Client: The target is an AsnC family transcriptional regulator from Alphaproteobacteria.

Target sequence: MSDLIDELDARILDLIQEDASLSVADLAERVGLSPSPCWRRIKRLEDLGVIRKRVTLLDADKLGLGFEVYVSVKLSLPSRTNLEAFEACLTNWPEVVACATVTGHEDYVLRVMTSDMHAYDDFLRDKLLASDLVSGVESRIVMRTVRSTTAVPIRLTMHGESKETPKLIARDGGRQGA

Starting minibinder: GIIVERKDDGSVKIVAWELTPAEWEELLRLMTSYIAYAREKGMLALLRVRPAGKDKDGNPQYAYPFFVFLPGKEPKN

Backbone model:
């Protein structure tokens, strides 16, 4: 939705996503605004729900929660009632940090975080399998995390390039297009 | 009981059934060890849980096949 945000909004959002501790004054300085118009843009983005929440990100490995599993779940009977019952259980399972419905033979994919294999097994037996809703589980153990980000790739929605290609111009002092 | 099957390519299958609490702890130690092995060898690890009926008291039972395998060689069963 390029009409929802403009280029300055996008720059503010990128800065906030990388470092939420920046003050309004810091943000304004970095994007070339005075603090009042910067604050109004941030407020508008909050009111629209584009800025949804502010959180602190933690290092799970350093906290001893480095055992991560992507879990495919098949329900015994995927009726609407049973789907709703399973999804309600998720709110009581802090080990489950993400859950999505996916295409394919399984009903859900979960991202699960525990301290080690023993703790994962406790979750599996005492919580996931204990619900009586589940007929199968495939636990794909994360061997190494290659890339992980919370950033939304805002720039994929911004179309600001003209198709008229500039000619190269030799210049004293050197300059690129702006 | 616990059986560890190792193939020529270094892949592993663990089959376990009718486990006592002590055997369960041994299974957890084996899986932990083979996850470390898989990481060292650039292999993948997968635990499949399937229903396996009920015991004499009516409690649900599960089969816990565990696999270590080369990328692209995921076991079908």
């Amino acid at each position: 939705m390029s009409d929802l945000i403009d280029e300055l909004d996008a720059r503010i959002l990128d800065l906030i996503q990388e470092d939420a501790s920046l003050s309004v004054a810091d943000l304004a300085e970095r994007v070339g605004l005075s603090p009042s118009p910067c604050w109004r843009r941030i407020k508008r983005l909050e009111d629209l729900g584009v800025i949804r929440k502010r959180v602190t990100l933690l290092d799970a490995d350093k906290l001893g929660l480095g055992f991560e599993v992507y879990v495919s779940v098949k329900l015994s009977l995927p009726s609407r009632t049973n789907l709703e019952a399973f999804e309600a259980c998720l709110t009581n399972w802090p080990e489950v940090v993400a859950c999505a419905t996916v295409t394919g033979h399984e009903d859900y994919v979960l991202r699960v975080m525990t301290s080690d294999m023993h703790a994962y097994d406790d979750f599996l037996r005492d919580k996931l399998l204990a619900s009586d809703l589940v007929s199968g589980v495939e636990s794909r153990i994360v061997m190494r995390t290659v890339r992980s980000t919370t950033a939304v790739p805002i720039r994929l929605t911004m179309h600001g390039e003209s198709k008229e290609t500039p000619k190269l111009i030799a210049r004293d002092g050197g300059r690129q297009g702006a | 009981g616990i059986i560890v099957e190792r193939k020529d390519d270094g892949s592993v299958k663990i089959v376990a059934w009718e486990l006592t609490p002590a055997e369960w702890e041994e299974l957890l130690r084996l899986m932990t060890s083979y996850i470390a092995y898989a990481r060292e060898k650039g292999m993948l690890a997968l635990l499949r849980v399937r229903p396996a009926g009920k015991d004499k008291d009516g409690n649900p039972q599960y089969a816990y096949p565990f696999f270590v395998f080369l990328p692209g060689k995921e076991p079908k069963n």

Consultant: All the structures and binding outcomes here are computed predictions, not measurements.

Client: What does I35->M do in the binder's first helix?

Consultant: It makes a far poorer predicted binder. I35 rests against the target's hydrophobic F67, M117 and I141, and with methionine no reliable complex emerges. Both side chains are nonpolar, so the longer, unbranched shape may be the problem.

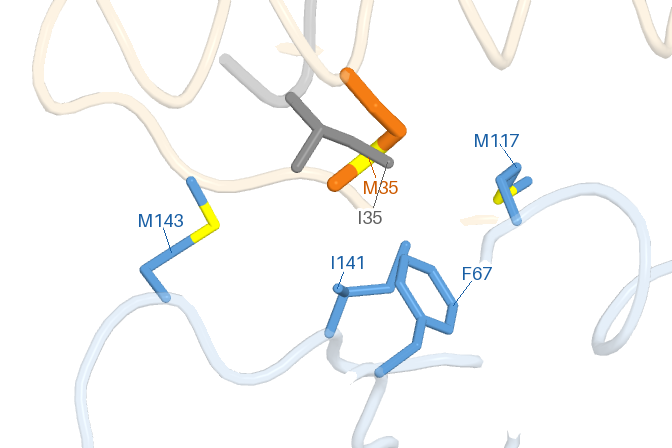
I35->M near target F67, M117, I141 and M143, with the old side chain gray, the new one orange and target residues blue. The close-ups each come from a single predicted structure, whose polar contacts are dashed; some don't hold up in repeat predictions, and the text doesn't count them.

Client: What about Y64->D, in the fourth strand?

Consultant: Predicted binding is much weaker. Y64 only grazes target R125 and L129, yet the mutant cannot be placed with confidence. Those light contacts hardly explain such a loss.

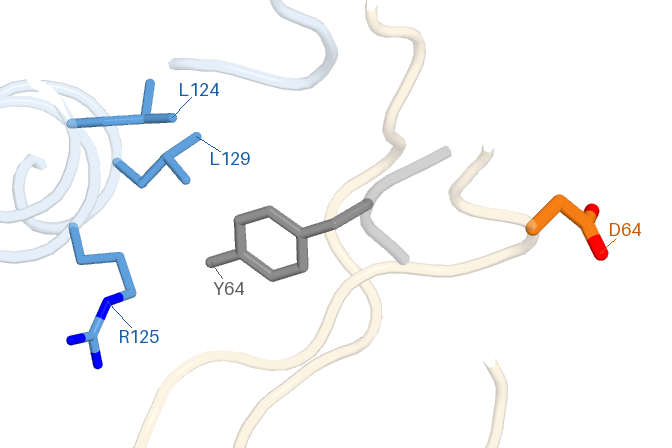
Y64->D laid onto the earlier design's pose, beside target L124, R125 and L129.

Client: And Y64->Q?

Consultant: It also ranks far worse than the start, with no dependable pose. Glutamine is neutral, so losing the tyrosine ring is a likelier common cause than added charge.

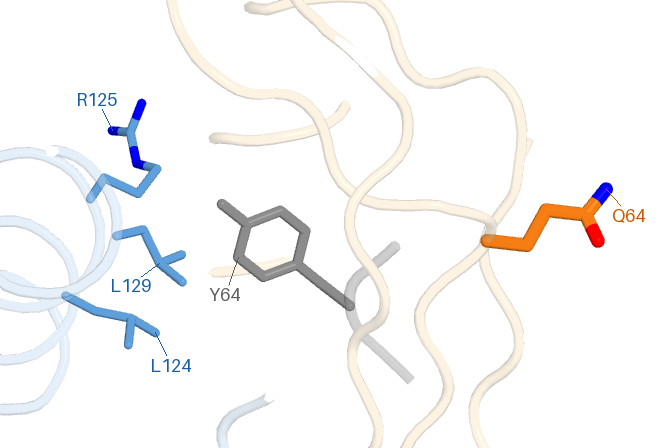
Y64->Q laid onto the earlier design's pose, near target L124, R125 and L129.

Client: How about L46->R and L47->R in the third strand, with E74->N in a loop?

Consultant: The modelled interaction gets much weaker, and its geometry becomes uncertain. Originally, L46 lies against target E138 and R140, L47 shares a backbone hydrogen bond with target S139, and E74 forms a salt bridge with R140. Extra positive charge may repel R140, but no single edit can be blamed.

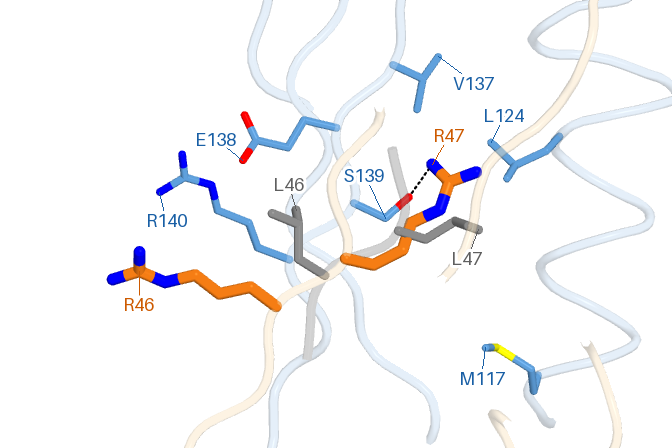
L46->R and L47->R with target M117, L124 and V137 through R140.

Client: What happens with L28->K, M43->I and F66->L?

Consultant: Together they are predicted to be very harmful, leaving no convincing pose. L28, in the first helix, sits against target H118 and D121. M43 in a loop and F66 in the fourth strand just brush target M143 and I141, respectively. Lysine may spoil the helix's packing, though its effect is not isolated.

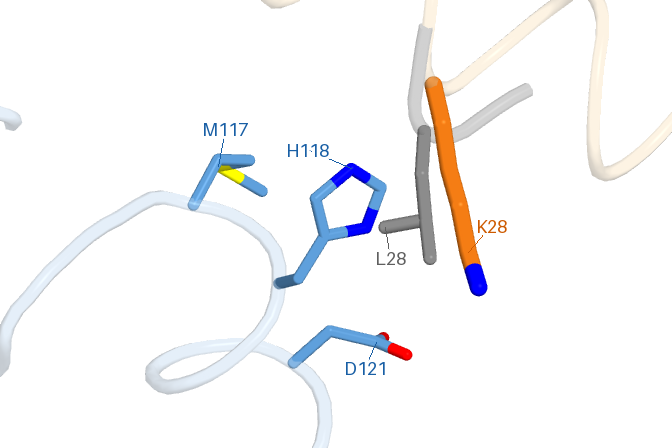
L28->K beside target M117, H118 and D121.

Client: And L28->K with R39->I and R48->M?

Consultant: This mutant ranks far worse, so the start remains the best design so far. R39, in the first helix, hydrogen-bonds to the backbone of target V142 and leans on M143, while R48, in the third strand, pairs with target E138. Nonpolar replacements cannot supply those polar bonds, but L28->K could also explain why no trustworthy complex appears.

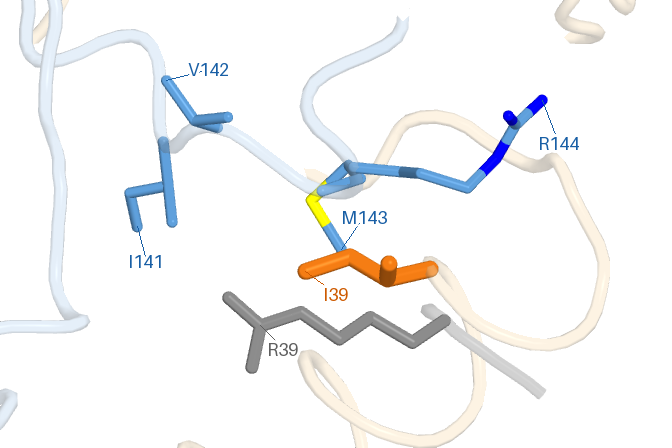
R39->I laid onto the earlier design's pose, near target I141 through R144.

Client: What of L46->I, R48->N and R50->T, all in the third strand?

Consultant: Predicted binding is weaker. Both arginines had salt bridges to target E138, whereas N48 only skims the target and T50 makes no lasting contact. I46 keeps target R140 but loses E138, and binder W24 slips off target R125. Lost charge pairing is a plausible cause.

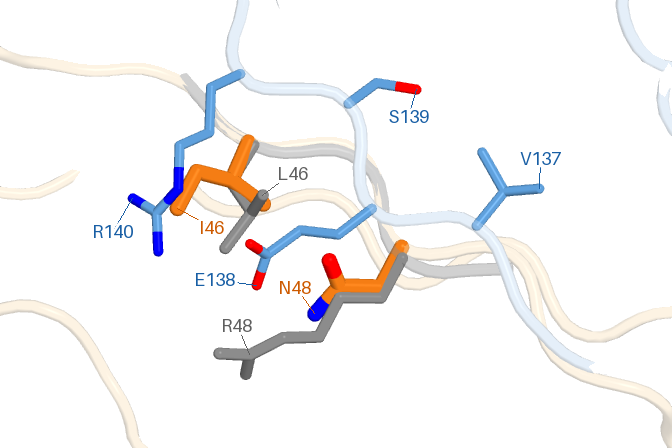
L46->I and R48->N opposite target V137 through R140.

Client: How does W24->R fare, in the first helix?

Consultant: It gives a better predicted binder and is carried forward. Tryptophan hydrogen-bonded to target D121 and lay against D121 and R125. Arginine forms salt bridges with both D121 and D122, which apparently outweighs its closeness to the positive R125. Elsewhere, binder Y64 gains a hydrogen bond to target D121, and binder P51 and Y62 reach target L129 and R125, respectively, although I35 loses target M117.

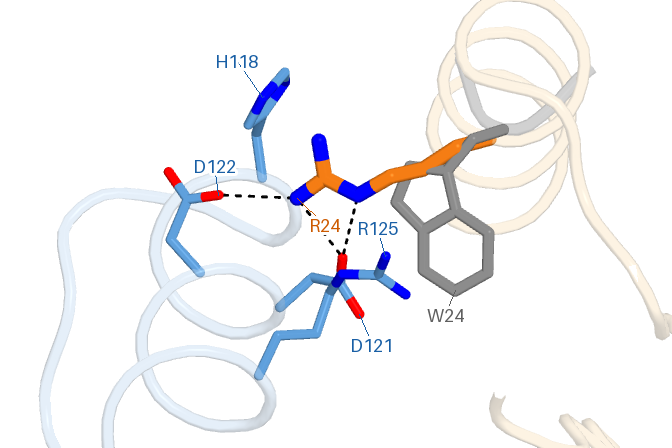
W24->R among target H118, D121, D122 and R125.

Client: On that design, what do M31->F, L47->Q and Y62->F do?

Consultant: Predicted binding is about the same, and they are not kept. F31 meets target M117 from the helix, as methionine did. Q47 retains the bond to target S139, which uses only backbone atoms. In the fourth strand, F62 lets go of target R125 and L129, and Y64 loses target D121. New packing by I35 on target M117 and V49 on target V137 may compensate.

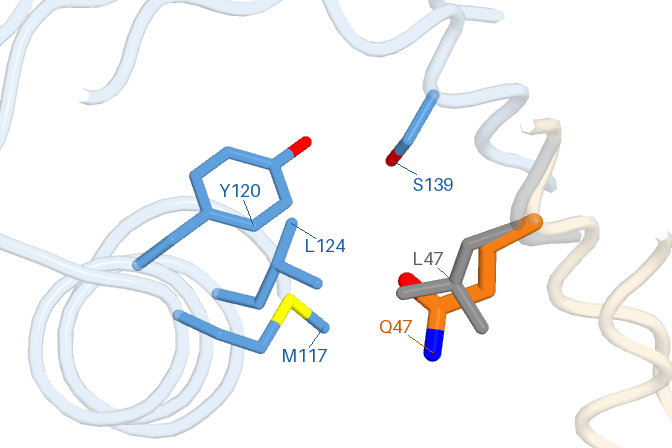
L47->Q with target M117, Y120, L124 and S139.

Client: And L44->A, in the third strand?

Consultant: It is predicted to be harmless, with no gain to carry forward. Either residue only grazes target M143, suggesting that leucine's bulk adds little here.

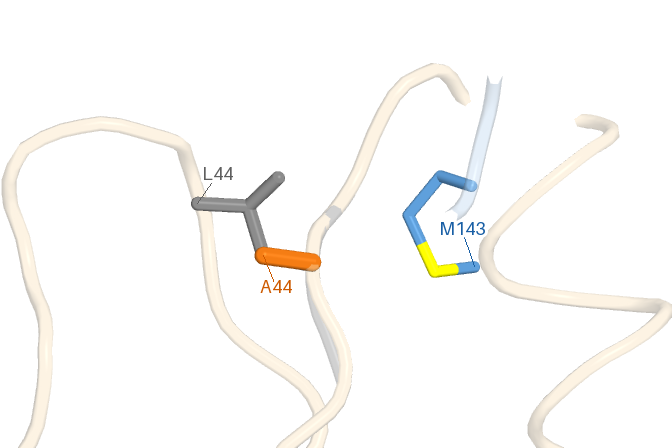
L44->A beside target M143.

Client: What about V15->R, L46->I and Y62->F?

Consultant: The mutant ranks about level with the best design so far, which stays. Position 15, in the second strand, has no steady target contact either way. I46 covers target E138 and R140 as leucine did, while F62 keeps target L129 but loses R125.

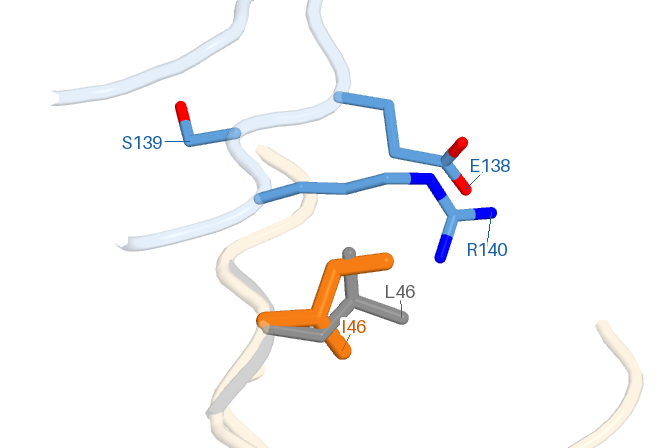
L46->I opposite target E138, S139 and R140.

Client: What does T32->F do in the first helix?

Consultant: The modelled interaction gets weaker. Threonine lightly touches target M117, and the larger phenylalanine finds no stable partner on the target. The contacts leave the loss largely unexplained.

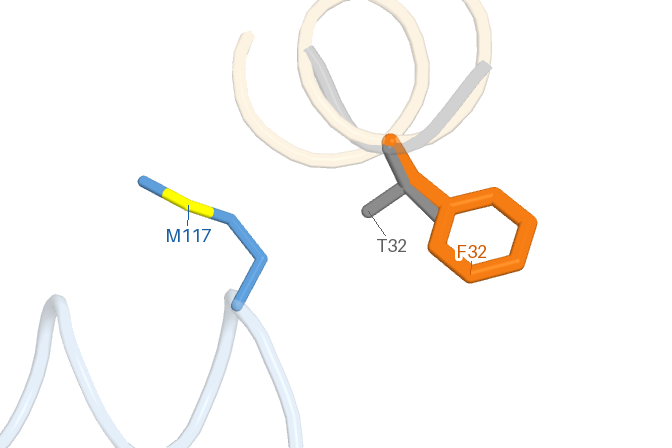
T32->F near target M117.

Client: How about L47->Y, V49->E and E74->K?

Consultant: That is a far poorer predicted binder, with no reliable placement. V49, in the third strand, nestles against target L124 and L129 and pairs its backbone with target V137. Glutamate would bring charge to those leucines, K74 would turn attraction to target R140 into repulsion, and Y47 adds bulk. Any of these could contribute.

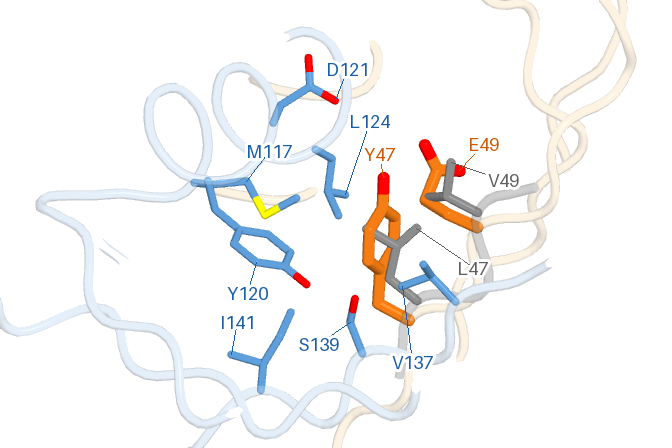
L47->Y and V49->E with target residues including M117, Y120, L124, V137 and S139.

Client: And R39->K, L46->I and L70->E?

Consultant: Predicted binding is stronger, making this the best design so far. K39 still lies against target M143 but loses arginine's hydrogen bonds to the target backbone at V142 and M143. I46 preserves contact with target E138 and R140, loop position 70 has no steady target contact before or after, and binder A45 loses M143. These contacts neither explain the gain nor single out an edit.

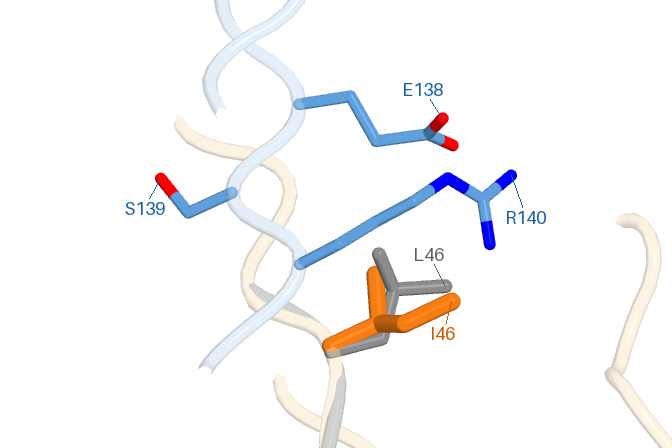
L46->I alongside target E138, S139 and R140.

Client: What does R48->N do by itself?

Consultant: It is predicted to be harmful. Asparagine still touches target E138 but, being neutral, cannot keep the salt bridge. This supports lost charge pairing as a reason for the earlier result with R48->N.

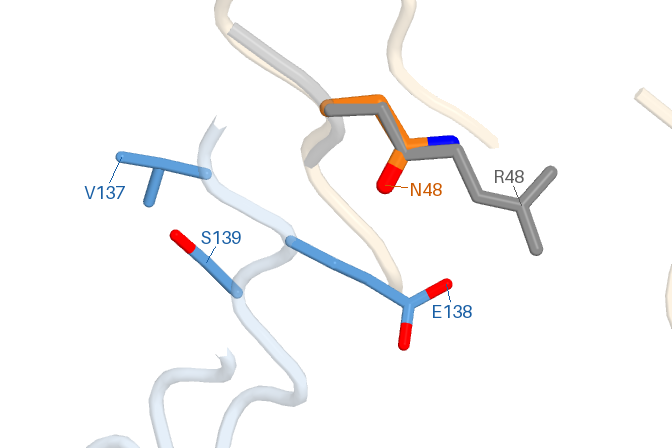
R48->N opposite target V137, E138 and S139.

Client: And Y64->N?

Consultant: The modelled interaction gets far weaker, with no credible pose. In the best design so far, Y64 rests on target D121 and hydrogen-bonds to it. Aspartate and glutamine fared as badly before that bond appeared, so the ring itself may matter, perhaps by supporting the binder's fold.

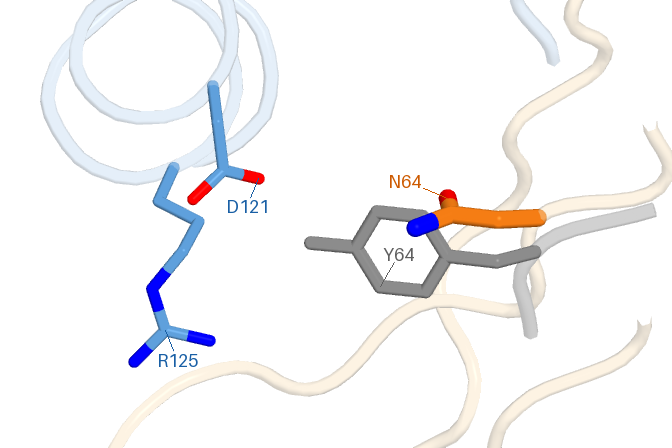
Y64->N near target D121 and R125.

Client: What about P65->I, next along the fourth strand?

Consultant: It ranks better and is kept. Neither residue steadily contacts the target, but binder A45 regains target M143, and Y62 gains a hydrogen bond to the backbone of target R125. Proline lacks a backbone NH and often distorts strands, whereas isoleucine suits them, so the benefit may come from a more regular sheet.

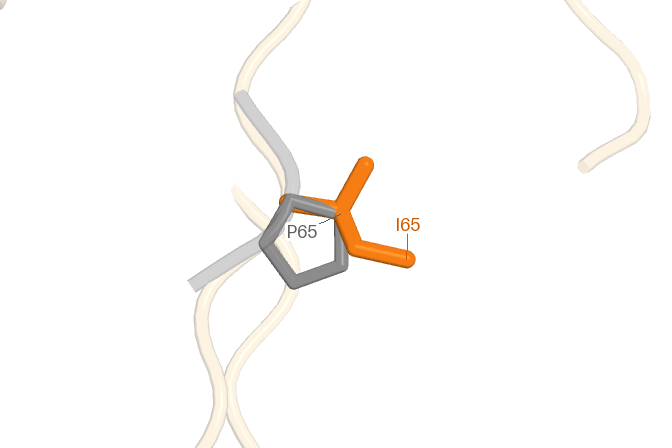
P65->I, with no target residue close enough to be drawn.

Client: How does I35->T fare?

Consultant: Predicted binding is essentially unchanged, and isoleucine stays. Its packing against target F67 and I141 gives way to threonine's faint contacts with target M117, I141 and M143. Both side chains branch at the beta carbon, unlike methionine, so shape may count more than hydrophobicity, though methionine was tried on an earlier design.

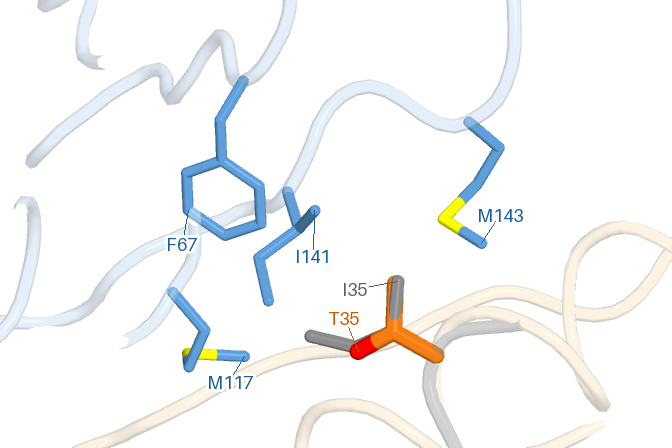
I35->T near target F67, M117, I141 and M143.

Client: Which design is best overall?

Consultant: The one carrying W24->R, R39->K, L46->I, P65->I and L70->E. It ranks far better than the start, and its interface is predicted with confidence.

Final sequence: GIIVERKDDGSVKIVAWELTPAEREELLRLMTSYIAYAKEKGMLAILRVRPAGKDKDGNPQYAYIFFVFEPGKEPKN

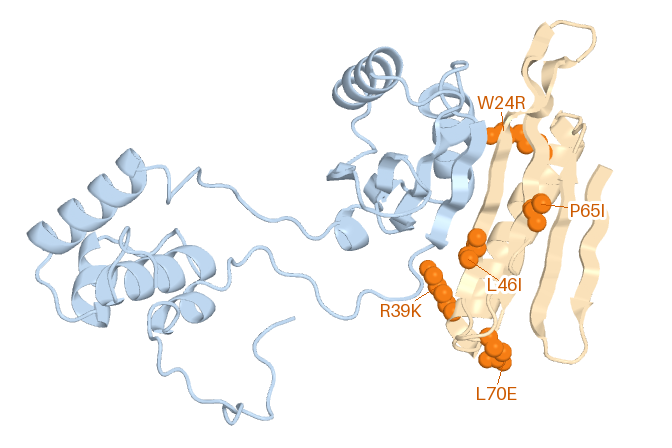
The final complex, with the target pale blue, the binder pale orange and side chains that differ from the start as orange spheres.

Client: So what does this target want from a binder?

Consultant: The predictions favor a strand that pairs with the target's own, joining the backbones of binder A45, L47 and V49 to target I141, S139 and V137. Nonpolar side chains accompany it: V49 and P51 by target L129, and L28 and M31 by target M117. A compact, branched residue appears to suit position 35.

They also favor matched charges, with arginine at 24 for target D121 and D122, and arginine at 48 for target E138. Glutamate at 74 complements target R140, though it was never changed alone. In the fourth strand, tyrosine is preferred at 64, and isoleucine over proline at 65.

The predictions argue against smaller polar residues at 64, methionine at 35, phenylalanine at 32 and asparagine at 48. New charges at 28, 46, 47 or 49 also look risky, although that evidence comes only from combined edits.